Student: The target is chromatin modification-related protein EAF5 from Zygosaccharomyces: MIPQVSELVVLQTIYLLLQNGESVKVSLVKLTNEIRNSVLVRQLSTGEPPLDINDILSIVKRVLPNQRISLVDGQLSFPHLQLNELKQEIQSRRQTLQNSQLQVIRQLEEQILHPRKVDPKREKLLQLYRDTVLNKLNKSHTLDQLYAQVPQDTSVTKCHIALDSIKNDTPSSVHELQLTLQLAICNAKACTRTGSKEWQLCTQAQIDLDETVQFMRRALE

The starting minibinder is: NEDEEYFREALRRFKELLRELEEIYGGGSPEDREKGREAIRGFRRRFRKIREEFRDDPEEGRKLLDFLLEMLEVFLEIVAEKLAERR

This is the structural model for those sequences.
Amino acid sequence: MIPQVSELVVLQTIYLLLQNGESVKVSLVKLTNEIRNSVLVRQLSTGEPPLDINDILSIVKRVLPNQRISLVDGQLSFPHLQLNELKQEIQSRRQTLQNSQLQVIRQLEEQILHPRKVDPKREKLLQLYRDTVLNKLNKSHTLDQLYAQVPQDTSVTKCHIALDSIKNDTPSSVHELQLTLQLAICNAKACTRTGSKEWQLCTQAQIDLDETVQFMRRALE
Amino acid sequence: NEDEEYFREALRRFKELLRELEEIYGGGSPEDREKGREAIRGFRRRFRKIREEFRDDPEEGRKLLDFLLEMLEVFLEIVAEKLAERR
């Protein structure tokens, strides 16, 4: 995906989440999940790894350089951002894109403003799976302690989301659950020595997550 | 021994739930049957990993087995409802 498209996608998603939520804060996990859920964004990213949460955060910092962006408990704050100014920036950037690329903006709007209703049974299944993975990670108090001590902006981690914040959020989809747990596992793994028992637990948890998400998504559609 | 009895009961229930899952998918299309086989393999793989954990740490293994069985029960409910709606 070319930078102009990825930058516009990030700006548009932030705008829609702020507008729809009537909030000054945007969940970094939610932001990343909405972008990764877009079929058209995946099509425009031909041959590239999916944007991870660190990629998204880097883009946010690049497209909003004049903002004092803070990230607390997985929430991005934009204290000086004016929605009408953001809307104008988005409209200006849209003029540089082809119509096929602009269809992603319409898809994001439909996703965010008209989300699918969450089935309570599916929500319970997602909660049970999240708890299973997190209990496995919490088997070692060392991983829990290391994860909780990771500074938000260090070069040691690729993304900061507190493990407790992950435990308290209910994911709305299998994809959001996968993204959230991948981030938790990656953050925990970054705090371990390569080859250690804790490192191996995180590596195996990643494999189990990928396998479980694959069959749940396929079976549940 | 108490841990062995718990494991045997959990294994019996796990097999019963997998059989039910196979029946639900078996009443569907060939695509549904393939999804069912994939899901059953996934749950069996997770059970085998938990069995190994149970041998080393029965207390943690019990927690993981309880989670797996509850997940499978809820999964069954979702799939049964979904396939019934297609009728």

Tutor: Every structure and outcome here comes from a computed prediction, not a measurement.

Student: Does the first trial, K35I/R46N in the binder's second helix, weaken or strengthen association?

Tutor: The starting design has no reliable placement, so neither old residue has known contacts. The swaps greatly strengthen predicted binding, and both carry forward. I35 rests against target R218 and A219, and N46 hydrogen-bonds to target T212. Shedding positive charge near R218 may help, though neither swap is tested alone.

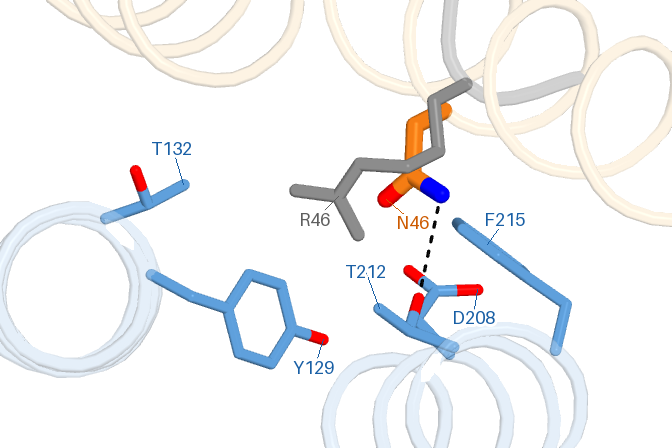
R46N near target T212 and F215, with the old side chain gray, the new one orange and target residues blue. Only one of the repeated predictions is pictured each time, with dashes for its possible hydrogen bonds; the description keeps to bonds found in a majority of the models.

Student: Say we engineer in E38Y/E77D. Gain, loss, or no real change?

Tutor: Binder E38 touches target F215 and forms a salt bridge with R218, while E77, in the third helix, pairs with target K121. A large predicted loss. The binder has no dependable placement, perhaps because one acid disappears and the other shortens.

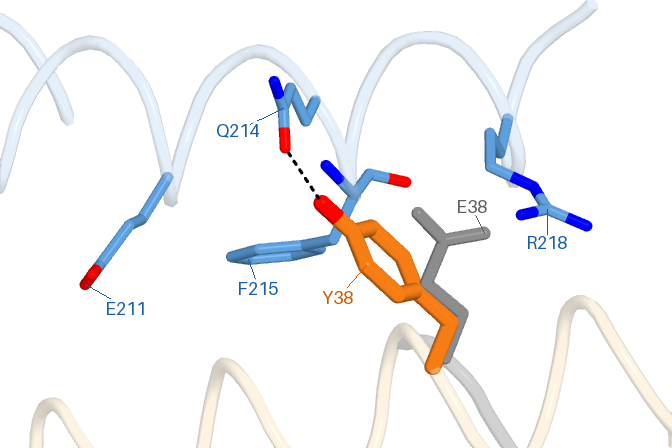
E38Y beside target F215 and R218.

Student: Does G42D/M71I make the binder stick better?

Tutor: Binder G42 grazes target F215, and M71 lies against target L125, L128 and Y129. No, predicted binding is far worse. No clear arrangement emerges; an acid beside an aromatic ring or a branched replacement for flexible methionine might fit poorly.

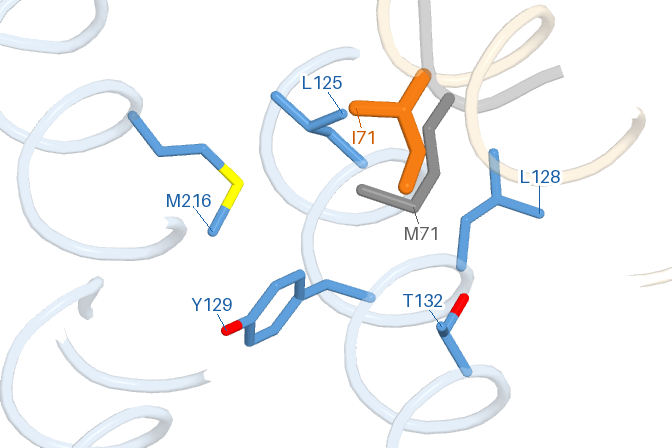
M71I among target L125, L128 and Y129.

Student: Any binding penalty from R45Y/N46M/K49Q?

Tutor: Binder R45 and K49 pair with target E211 and D208 respectively, and N46 bonds to target T212. None; it's a predicted bonus, making this the best design so far. Y45 hydrogen-bonds to target Q204 and D208, M46 nestles against target Y129, T212 and F215, and Q49 makes only light contacts. Binder E53 also gains a salt bridge to target K136. Added nonpolar packing plausibly outweighs the lost charge pairs.

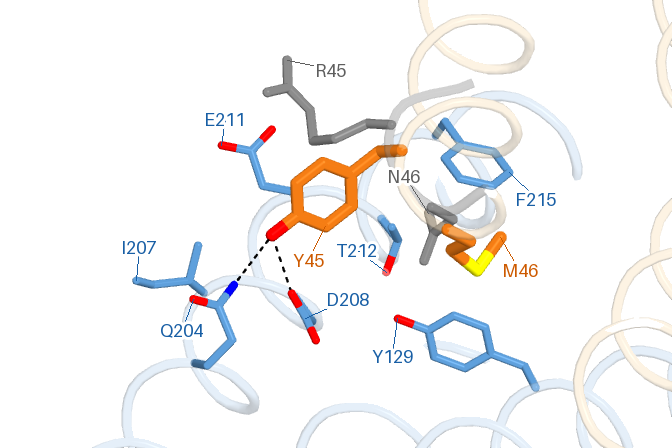
R45Y/N46M facing target Q204, D208, T212 and F215.

Student: Is F54W/M71Q a poorer binder than the best design so far?

Tutor: Binder F54 leans on target K136 and K139, and M71 on the target's L125, L128 and Y129 patch. Yes, far poorer in the prediction, with no trustworthy placement. A polar amide may suit that greasy patch badly, or tryptophan may be too bulky.

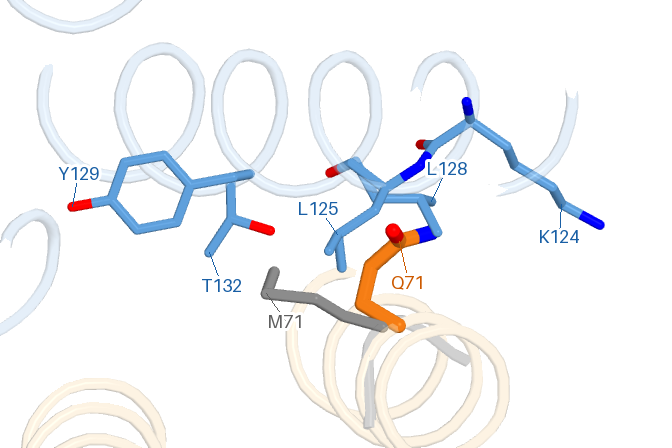
M71Q near target L125, L128 and Y129, with the variant laid onto the earlier design's pose.

Student: Does E53I/K82Y compromise binding?

Tutor: Binder E53 pairs with target K136 and has a backbone hydrogen bond with K139, though it sits near the target's like-charged D208. Binder K82 bonds to the backbone of target A219 and E221. Yes, predicted binding suffers greatly. The binder finds no settled position, possibly because those polar links are disrupted.

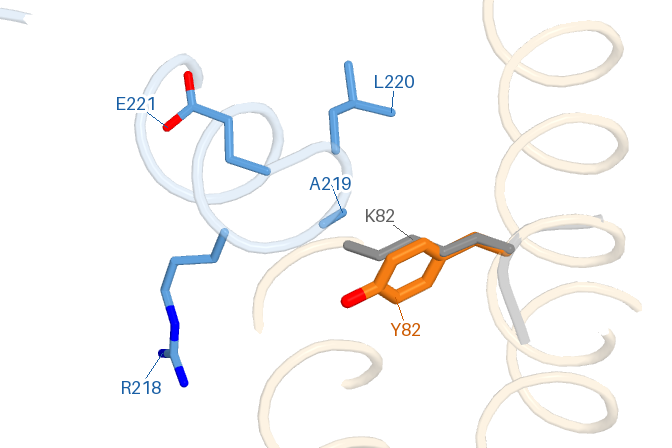
K82Y near target A219 and E221, with the variant overlaid on the earlier design's pose.

Student: Does G42Y/M71I weaken or strengthen association?

Tutor: Binder G42 skims target T212 and F215, while M71 covers the target's L125 patch. It greatly weakens predicted association. I71 keeps methionine's partners, and Y42 reaches target Y129, F215 and T212, but binder Y45 loses target D208 and M46 loses target T212. The new ring may crowd its neighbors, although I71 could share the blame.

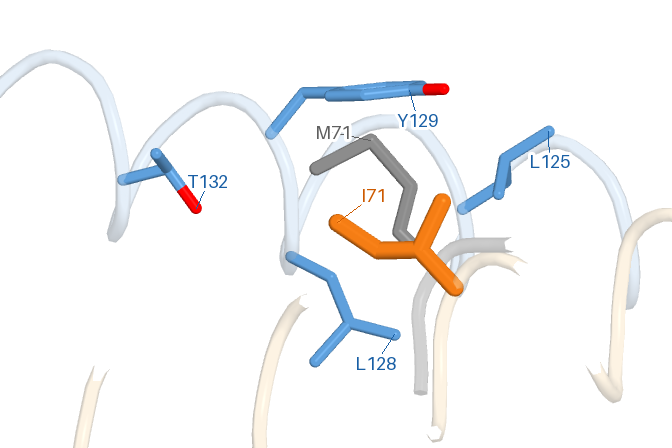
M71I against target L125, L128 and Y129.

Student: Say we introduce E53Q/E60Y/E70L. Gain, loss, or no real change?

Tutor: Binder E53 pairs with target K136, E60 brushes target N135, and E70 touches target L128 and pairs with K124. A large computed loss. No reliable complex emerges, and removing three acids may reduce attraction to this lysine-rich stretch.

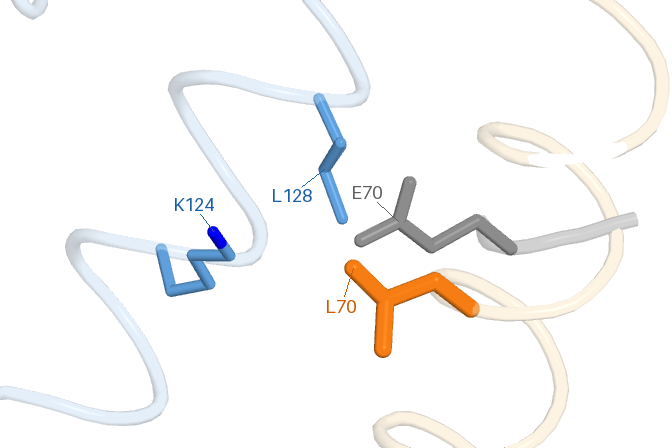
E70L beside target K124 and L128.

Student: Does I35R/Y45R make the binder stick better?

Tutor: Binder I35 sits against target R218 and A219, and Y45 bonds to target Q204 and D208. No, modelled binding is much worse. R35 only grazes target R218, while R45 trades those hydrogen bonds for a salt bridge with target E211. Repulsion from R218 would fit both this arginine at 35 and the original lysine.

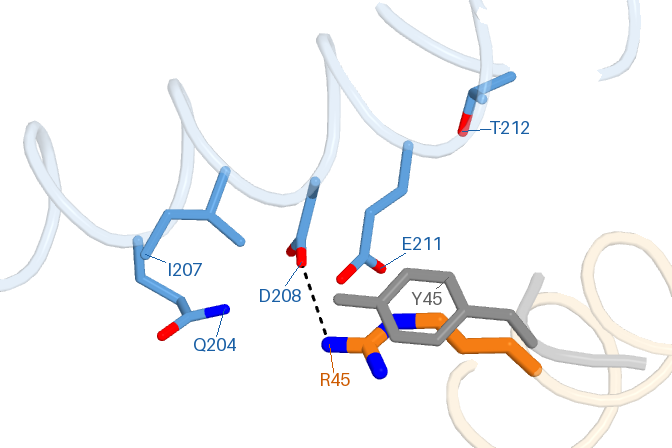
Y45R near target Q204, D208 and E211.

Student: Any penalty from E38Y/I78A?

Tutor: Binder E38 pairs with target R218, and I78 fits against target K121, L125 and L220. Yes, a large predicted penalty. The placement becomes uncertain, probably because tyrosine gives up a charge pair, alanine leaves a gap, or both.

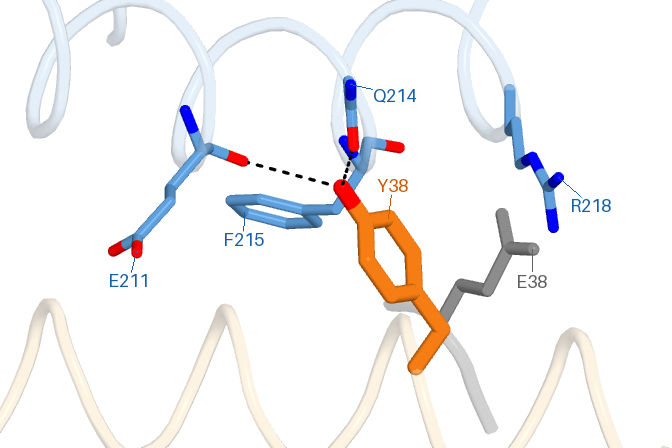
E38Y near target E211, F215 and R218.

Student: Is E53A/E77A/I78M a poorer binder than the best design so far?

Tutor: Binder E53 and E77 form salt bridges with target K136 and K121 respectively, and I78 contacts target K121, L125 and L220. Yes, it is predicted to be far poorer. M78 adds target R122, but both bridges vanish and binder F54 leaves target K136 and K139. The extra packing seems too little compensation.

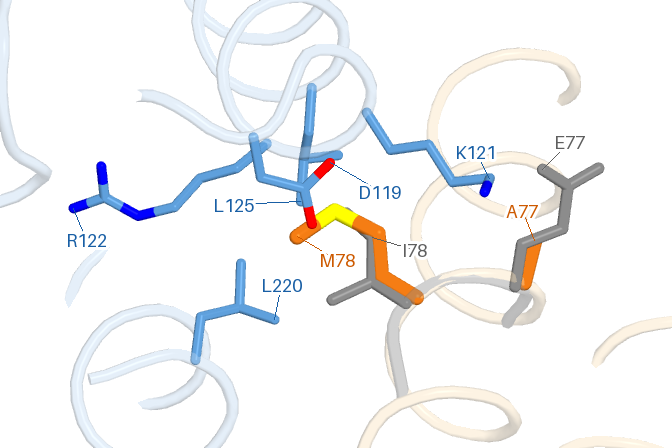
I78M/E77A beside target K121, R122 and L125.

Student: Does Y45F/F54D/E81D compromise binding?

Tutor: Binder Y45 bonds to target Q204 and D208, F54 rests on target K136 and K139, and E81 pairs with target K121. Yes, predicted binding is worse. F45 still packs but lacks the hydrogen-bonding hydroxyl, and D81 loses steady contact, presumably being too short. D54 pairs with target K139 as binder D56 lets go, so that bridge may add little.

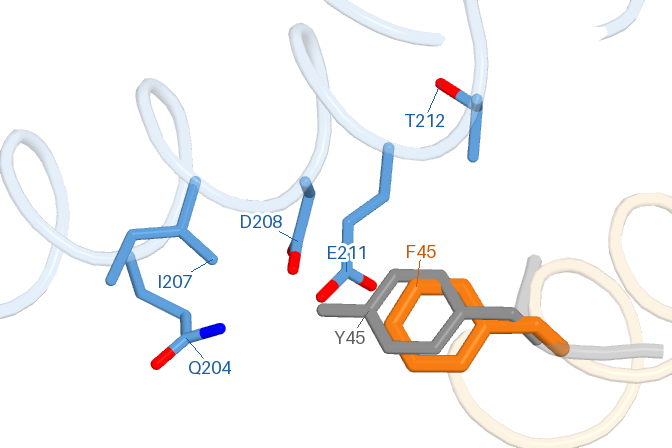
Y45F near target Q204, D208 and T212.

Student: Does E53Q/M71V/V74R weaken or strengthen association?

Tutor: Binder E53 pairs with target K136, M71 covers the target's L125 patch, and V74 touches target K121 and L125. It sharply weakens predicted association, leaving no convincing placement. Arginine beside a lysine and a leucine is a plausible culprit, but the lost acid and smaller valine could matter too.

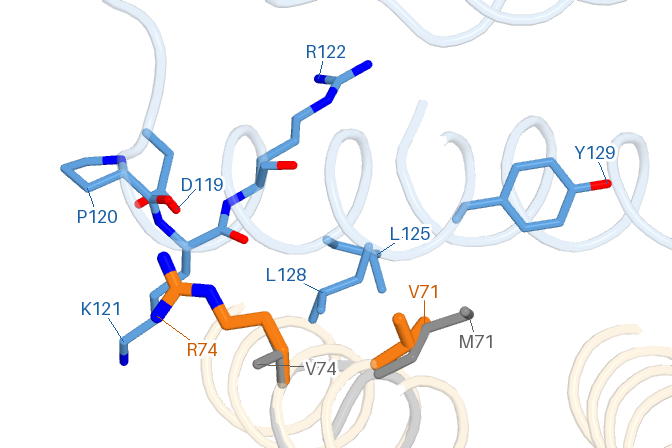
M71V/V74R near target K121, L125 and L128, with the variant set onto the earlier design's pose.

Student: Say we build in Y25I/I78M. Gain, loss, or no real change?

Tutor: Binder Y25, in the first helix, just reaches target A219, and I78 meets target K121, L125 and L220. A large predicted loss. I25 makes no lasting contact, M78 exchanges target L220 for R122, and binder A39 and F43 come off target F215. Binder Y45 also loses its bond to target Q204, suggesting that the helices shift.

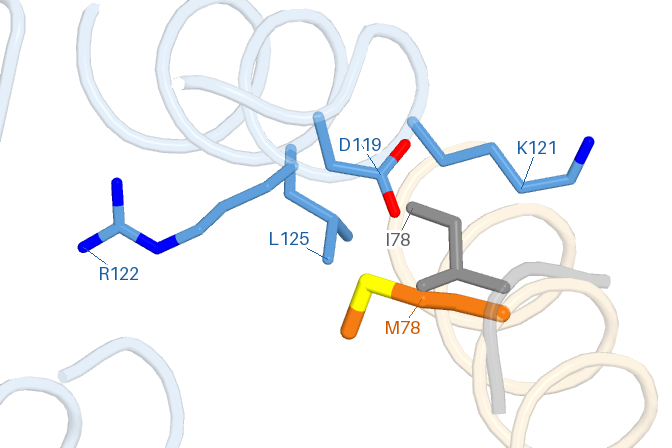
I78M near target K121, R122 and L125, with the old binder laid onto the new pose.

Student: Does E60N/V74L make the binder stick better?

Tutor: Binder E60 lightly touches target N135, and V74 lies against target K121 and L125. Yes, predicted binding improves, and both swaps stay. N60 hydrogen-bonds to target N135 and touches K139, while L74 adds target K124. Binder E53 switches its salt bridge from target K136 to K139, joined by binder D57, and escapes the target's like-charged D208. Fuller packing and rearranged polar contacts may both contribute.

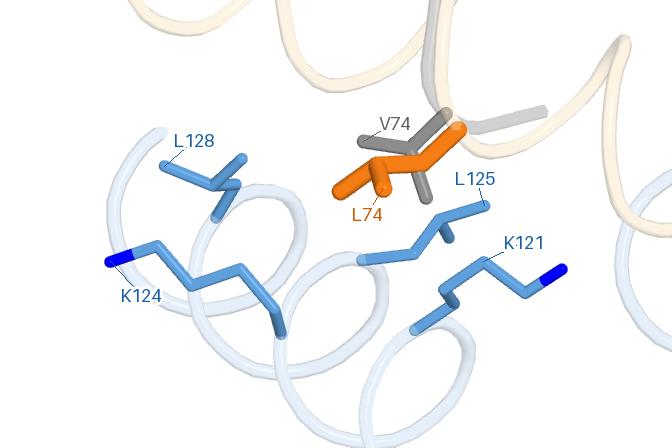
V74L against target K121, K124 and L125.

Student: Which design is best overall?

Tutor: The one carrying K35I/R45Y/R46M/K49Q/E60N/V74L, which has a confidently modelled interface and far better predicted binding than the start: NEDEEYFREALRRFKELLRELEEIYGGGSPEDREIGREAIRGFRYMFRQIREEFRDDPENGRKLLDFLLEMLELFLEIVAEKLAERR

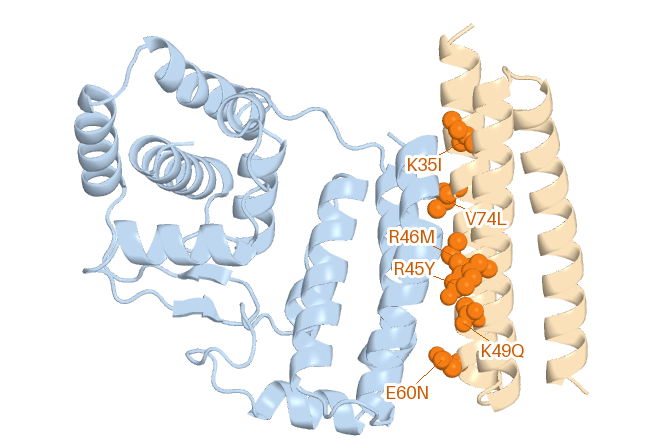
The final complex, with the target pale blue, the binder pale orange and side chains that differ from the start as orange spheres.

Student: What does this target want from a binder?

Tutor: The predictions favor a nonpolar center built from the binder's second and third helices. Binder M71, L74, F75 and I78 cover the surface around target L125, M216 and L220. Binder A39, F43 and M46 surround target F215, and I35 meets target R218 and A219.

At the rim, they favor acids facing positive charges: binder E34 and E38 for target R218, E53 and D57 for target K139, and E77 and E81 for target K121. Binder Y45 and Q49 supply hydrogen bonds around target Q204, N60 to target N135, and K82 to the target's backbone.

The swaps come in groups, so individual lessons remain inferences. Still, the predictions argue against positive charge at binder positions 35 and 74, an acid or large ring at 42, replacing M71 or I78, and shortening or neutralizing the salt-bridging glutamates.